User: Which surface of the target does this binder cover? The target is a DUF177 domain-containing protein from an unclassified Candidatus Peregrinibacteria bacterium.
Target sequence: MTNDKLTFSVSTLMEKPMATSESYTFDAEAEFEDIKAISNVTGKVSVMKIDKGFNVITSNVDIKVAFECERCLRDFTKEIHVPAAERQFYFTAPENIEDPADIFLIDKKRQKIDLTDMLRQEIALHFPVIQVCSDGCKGICHICGNNRNEKSCNCEDEHSSDHKPFAGLKDLLK
Starting binder, a 79-residue minibinder: NKELEKLLKEQQEYLKYARSQYMDFKELVKEIREKGLVSEEEMDEFYELAGRIRRMYVKEIYMLQEIISLLRRMIRRSQ

Advisor: A mixed one. Nonpolar patches on the target, around Met18 and Ile50 at one end and Ala124, Leu125 and Val129 at the other, sit among charged residues such as Glu70, Glu86, Arg87, Asp102 and Glu122. Two binder helices lie across it: helix 1 carries Gln12 to Arg33, and helix 2 carries Met43 to Arg72. The structures and the binding effects discussed here are all computed; none has been measured.

User: Start with a triple mutant: glutamine 12 to glutamate, arginine 19 to lysine and arginine 54 to asparagine. Does it gain or lose predicted affinity for the target?

Advisor: It loses affinity, by a large predicted margin, so the starting design remains the running best. There, Gln12 packs on the target's Val129 and Ile130, Arg19 hydrogen-bonds to the backbone of Leu125 and Phe127, and Arg54 packs on Glu86 and Arg87. The mutant has no reliable predicted pose, so its new contacts can't be read. Asparagine's shorter side chain at 54 may be one factor, but the three mutations aren't separated.

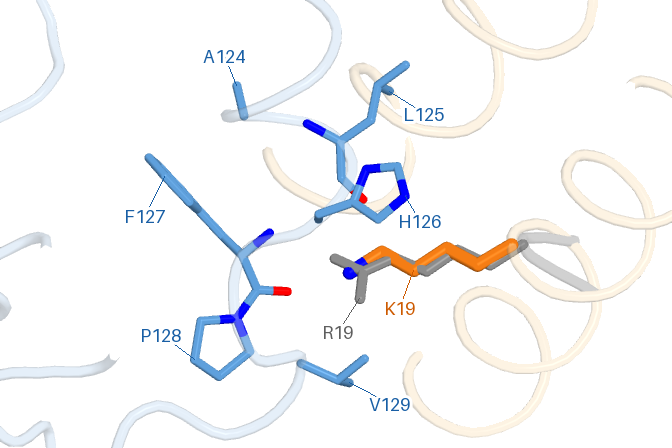
Arginine 19 to lysine, laid onto the earlier design's pose, with the old side chain gray, the new one orange and target residues including Leu125, His126 and Phe127 blue. Dashes in these pictures mark polar contacts in a single prediction; the text follows the consensus of the predictions, so the two can differ.

User: Next, lysine 26 to arginine, glutamate 48 to aspartate and arginine 55 to asparagine. Is the predicted effect on affinity positive, negative or null?

Advisor: Negative, and strongly so in the predictions; the running best is unchanged. In it, Lys26 forms a salt bridge with the target's Glu122 and hydrogen-bonds to the backbone of Ala84. Glu48 makes only slight contact, and Arg55 packs on Asp102 and Ile103. The mutant's docking is too uncertain to show what replaces these. Lysine to arginine keeps the positive charge, whereas asparagine 55 gives one up near acidic Asp102, which may contribute.

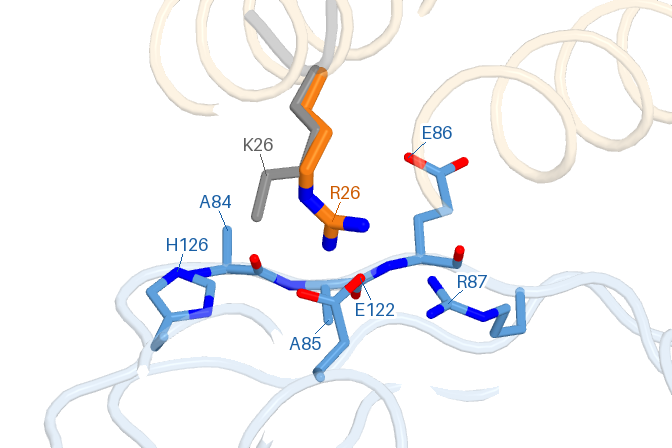
Lysine 26 to arginine, laid onto the earlier design's pose, near the target's Ala84, Glu86 and Glu122.

User: Does changing arginine 19 to leucine, glutamate 48 to asparagine and arginine 76 to glutamine improve predicted binding?

Advisor: No, it makes predicted binding much worse, and none of the three is kept. Arg19 is the best connected of them, with its hydrogen bonds to the backbone of the target's Leu125 and Phe127 and its packing on His126. Glu48 and Arg76 touch the target only lightly. Leucine's side chain can't hydrogen-bond, a likely handicap at 19, though the mutant has no dependable pose to confirm it.

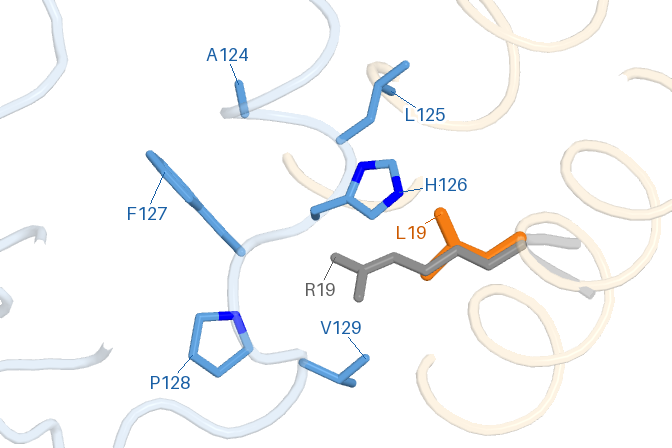
Arginine 19 to leucine, laid onto the earlier design's pose, beside the target's Leu125, His126 and Phe127.

User: For tyrosine 22 to valine, arginine 33 to histidine and tyrosine 47 to leucine together, which way does predicted binding move?

Advisor: Downward: binding deteriorates sharply in the model, and the running best stands. Tyr22 hydrogen-bonds to the target's Arg87 and Glu122 and packs on Leu125. Arg33 pairs with Glu86 and packs on Ile57, while Tyr47 packs on Met48, Ile50, Asn55 and Gln88. Valine can't replace Tyr22's hydrogen bonds, which may matter, but with three mutations and no trustworthy pose, the blame can't be assigned.

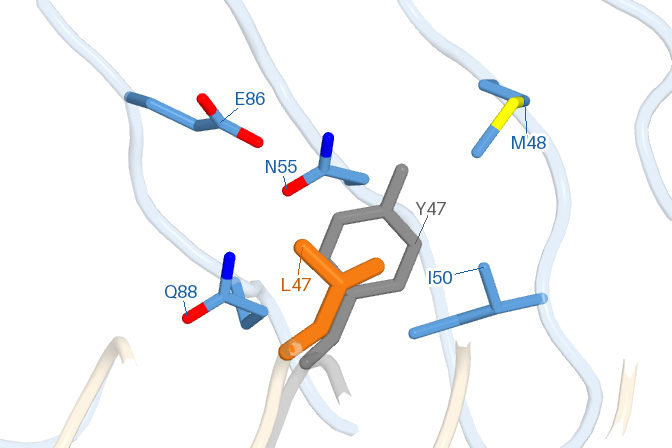
Tyrosine 47 to leucine, laid onto the earlier design's pose, among the target's Met48, Ile50, Asn55 and Gln88.

User: Now a single mutation on helix 2, aspartate 44 to threonine. Is complex formation predicted to be favoured or disfavoured?

Advisor: Favoured: this mutant is predicted to bind better and becomes the running best. Asp44 hydrogen-bonds to the backbone of the target's Asp51 and Lys52, but it also sets its negative charge close to that of Asp51. Thr44 still hydrogen-bonds to Asp51 and packs on Lys52. The gain probably comes from removing the repulsion between like charges while keeping a polar side chain.

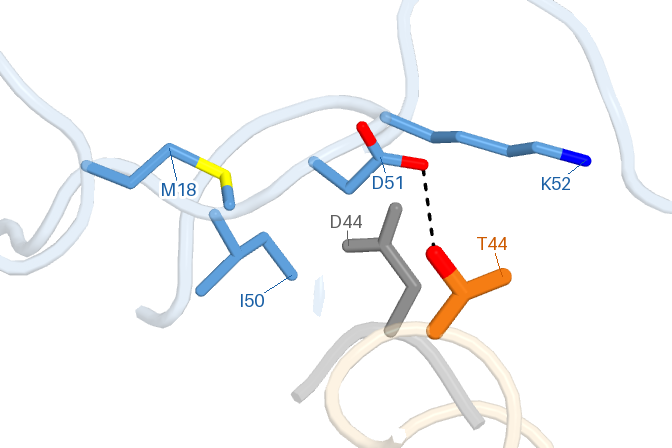
Aspartate 44 to threonine, facing the target's Asp51 and Lys52.

User: With Thr44 in place, I was wondering whether arginine 33 to glycine makes this a weaker binder, by prediction.

Advisor: Yes, a much weaker binder, as modelled, so Arg33 stays. It pairs with the target's Glu86 and packs on Ile57; glycine, with no side chain, makes no steady contact with the target. Thr44 also loses its contacts with Asp51 and Lys52, even though it lies on the other helix. As this is the only mutation, the predicted loss belongs to position 33, most likely through the missing charge pair.

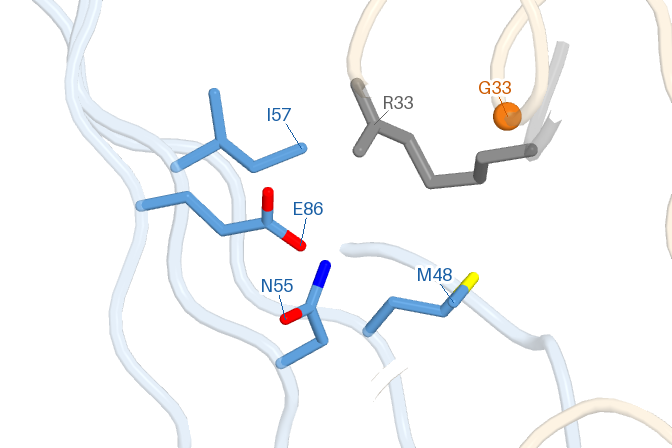
Arginine 33 to glycine, near the target's Ile57 and Glu86.

User: Take lysine 26 to serine, methionine 43 to glutamate and tyrosine 47 to aspartate. Does that mutant gain or lose predicted affinity?

Advisor: It loses affinity, heavily, according to the model, and the running best doesn't change. Ser26 has no steady contact in place of the salt bridge with the target's Glu122. Met43 packs on Met18 and Ile50, but Glu43 only grazes Met48. Asp47 keeps just a trace of Tyr47's contacts with Ile50 and Gln88. Two acidic side chains are probably a poor match for this largely nonpolar patch, though the mutations were made together.

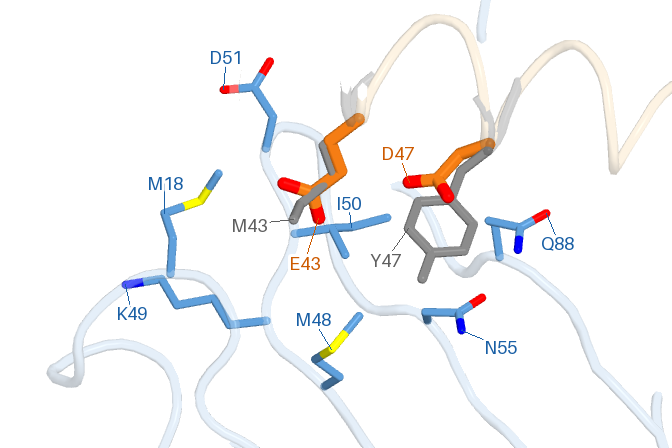
Methionine 43 to glutamate and tyrosine 47 to aspartate, by the target's Met18, Met48, Ile50 and Gln88.

User: What about lysine 16 to alanine, tyrosine 47 to leucine and tyrosine 62 to phenylalanine: is the predicted effect on affinity positive, negative or null?

Advisor: Positive: predicted binding improves, and all three mutations join the running best. Ala16 packs on the target's Leu172, where Lys16 had packed on Val129. Leu47 keeps Ile50, Asn55 and Gln88 but gives up Met48. Phe62 loses tyrosine's hydrogen bond to the backbone of Gln121, yet still packs on Gln121, Ala124 and Leu125. Nonpolar side chains seem to suit these spots, but the gain can't be credited to any one of them.

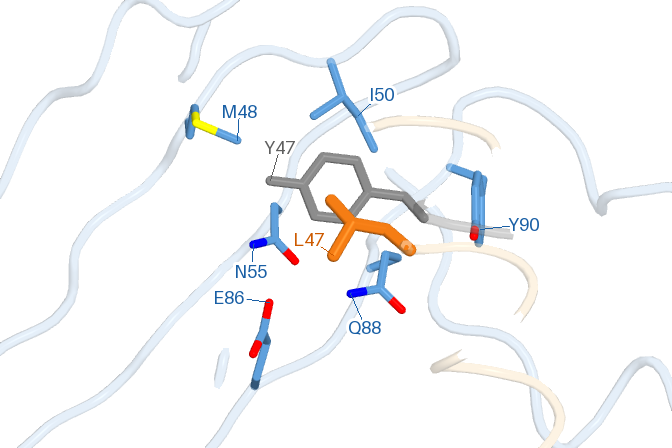
Tyrosine 47 to leucine, packed near the target's Ile50, Asn55 and Gln88.

User: Does following that with leucine 15 to methionine, alanine 16 to phenylalanine and phenylalanine 62 to glutamine improve predicted binding?

Advisor: No, predicted binding becomes far worse, and the running best keeps Leu15, Ala16 and Phe62. Those residues pack on the target's Val129, on Leu172, and on Gln121, Ala124 and Leu125, respectively. The model can't place the mutant with confidence. Polar glutamine is a doubtful substitute for an aromatic ring against Ala124 and Leu125, but the other two mutations could share the blame.

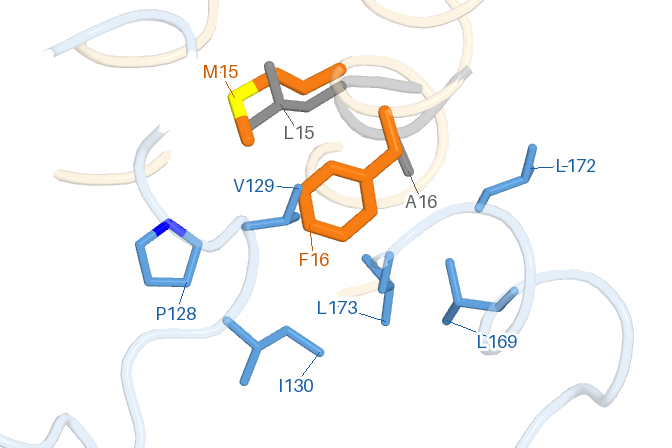
Leucine 15 to methionine and alanine 16 to phenylalanine, laid onto the earlier design's pose, near the target's Val129 and Leu172.

User: For arginine 72 to phenylalanine alone, near the end of helix 2, what is the predicted direction of change?

Advisor: Downward, and by a wide margin: predicted binding deteriorates, so Arg72 is retained. It forms a salt bridge with the target's Glu70 and hydrogen-bonds to the backbone of Val129. Phenylalanine can do neither with its side chain, and losing the positive charge beside Glu70 is the likeliest cause. No firm pose emerges for the mutant, so its own contacts stay unknown.

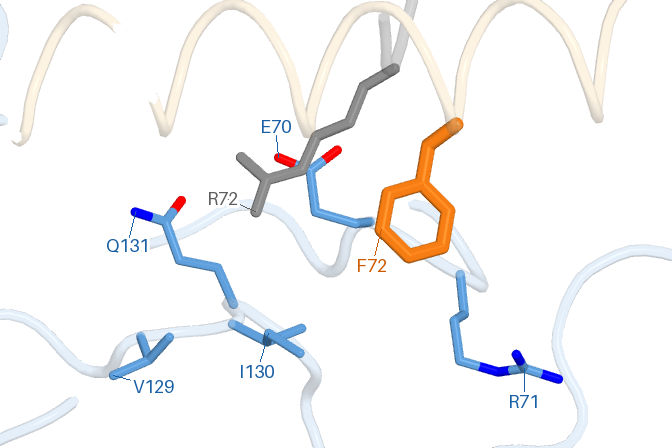
Arginine 72 to phenylalanine, beside the target's Glu70 and Val129.

User: Is complex formation predicted to be favoured or disfavoured by glutamine 12 to lysine, arginine 19 to glutamine and glutamate 40 to leucine?

Advisor: Favoured: the mutant is predicted to bind better and is the new running best. Lys12 still packs on the target's Val129 and adds a salt bridge with Glu70. Gln19 hydrogen-bonds to the backbone of both Leu125 and Phe127, where Arg19 had lately reached only Phe127. Leu40 packs on Met18, which Glu40 merely brushed. The new charge pair is a plausible source of the gain, but the three mutations aren't tested apart.

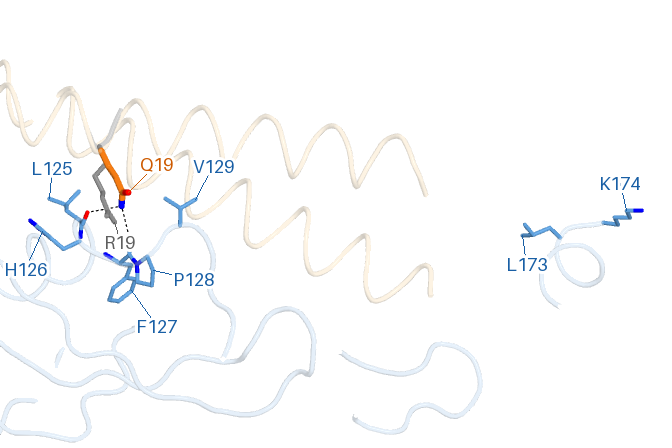
Arginine 19 to glutamine, near the target's Leu125 and Phe127.

User: I was wondering whether lysine 26 to glutamine, on its own, makes this a weaker binder in the predictions.

Advisor: Not weaker, just about equivalent as predicted, and the running best keeps its lysine. That is surprising from the contacts: Lys26 forms a salt bridge with the target's Glu122 and hydrogen-bonds to His126 and to the backbone of Ala84, while Gln26 only skims Ala85, Glu86 and Glu122. The contacts don't explain why so little changes.

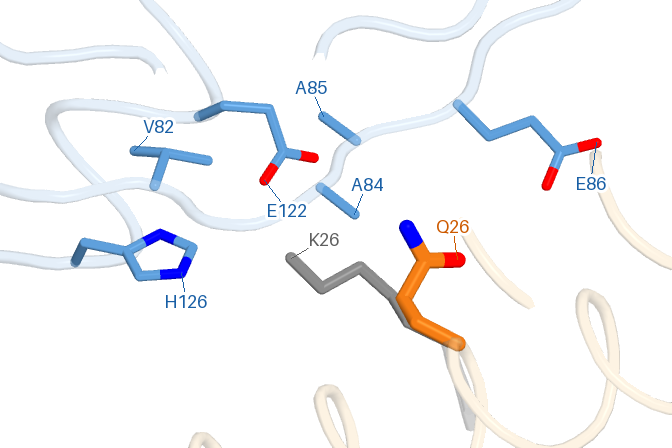
Lysine 26 to glutamine, near the target's Ala84, Glu122 and His126.

User: Then leucine 15 to tyrosine, leucine 47 to isoleucine and arginine 72 to tyrosine. Does this mutant gain or lose predicted affinity?

Advisor: It loses a great deal of affinity in the model, and the running best is unaltered. Yet Tyr15 still packs on the target's Val129, and Ile47 still packs on Ile50, Asn55 and Gln88. Tyr72 packs on Glu70 and Ile130 but has no positive charge to offer Glu70, a possible weakness. Binder Arg76 also loses its salt bridge with Glu68. These contacts only partly account for so large a drop.

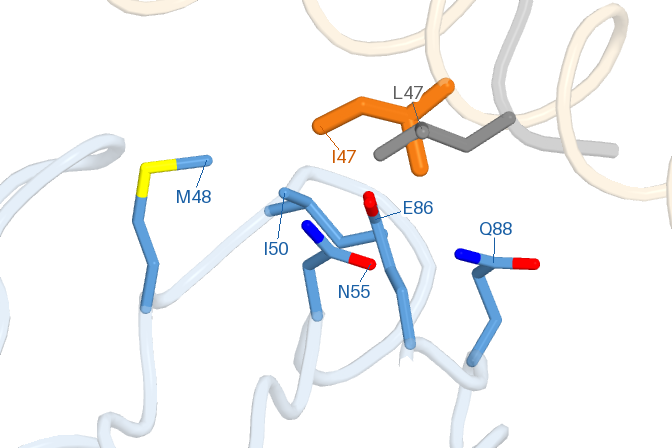
Leucine 47 to isoleucine, against the target's Ile50, Asn55 and Gln88.

User: Is the predicted effect of lysine 59 to arginine on affinity positive, negative or null?

Advisor: Null, or very nearly so, by prediction; lysine stays in the running best. Lys59 forms a salt bridge with the target's Asp99, and Arg59 forms one with Asp102 instead. Both side chains are positive and both partners acidic, which probably explains why the exchange costs nothing.

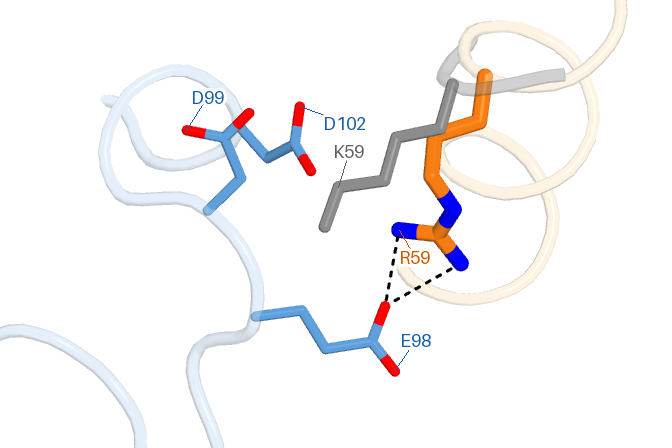
Lysine 59 to arginine, near the target's Asp99 and Asp102.

User: And does combining lysine 12 to alanine, leucine 15 to glutamine and isoleucine 61 to glycine improve predicted binding?

Advisor: No, it makes predicted binding far worse, and the running best holds. Lys12 pairs with the target's Glu70, Leu15 packs on Val129, and Ile61 packs on Leu125. The mutant's pose is too unsure to interpret. Less nonpolar surface at 15 and 61 is a reasonable suspect, but loss of the charge at 12 can't be excluded.

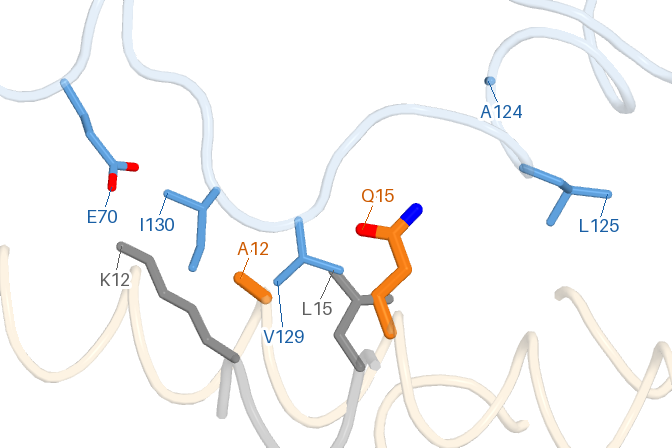
Lysine 12 to alanine and leucine 15 to glutamine, laid onto the earlier design's pose, by the target's Glu70 and Val129.

User: So which design is the overall best?

Advisor: The one from the mutant that brought in Lys12, Gln19 and Leu40. It also carries Ala16, Thr44, Leu47 and Phe62, and it is predicted to bind far better than the starting design.
Final binder: NKELEKLLKEQKEYLAYAQSQYMDFKELVKEIREKGLVSLEEMTEFLELAGRIRRMYVKEIFMLQEIISLLRRMIRRSQ

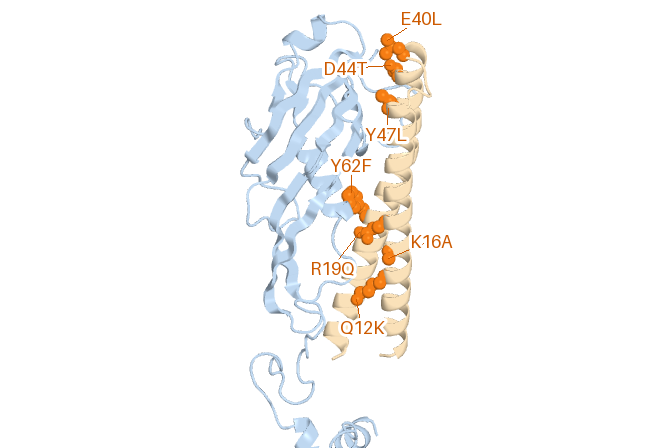
The whole final complex, with the target pale blue, the binder pale orange and the side chains that differ from the start shown as orange spheres.

User: What does this target want from a binder, then?

Advisor: The predictions favor matching each patch in kind. The clearest lessons come from single mutations. Position 33 needs a side chain, and arginine suits it by pairing with the target's Glu86. Position 72 favors arginine over phenylalanine beside Glu70. Position 44 does better with neutral, polar threonine than with an aspartate facing Asp51. Position 59 accepts lysine or arginine near Asp99 and Asp102, and position 26 tolerates glutamine as well as lysine.

The rest is less certain, because those mutations came in groups. Leucine at 15, leucine at 47, isoleucine at 61 and phenylalanine at 62 give nonpolar contact with the target's Val129, Ile50 and Leu125 regions, and leucine at 40 adds Met18. Lysine at 12 can pair with Glu70, and glutamine at 19 can hydrogen-bond to the backbone of Leu125 and Phe127. Tyrosine at 22 is best left alone until it is tested singly. What to avoid, as far as the predictions go, is acidic side chains near Ile50 and Asp51, and the loss of positive charge facing Glu70 or Glu86.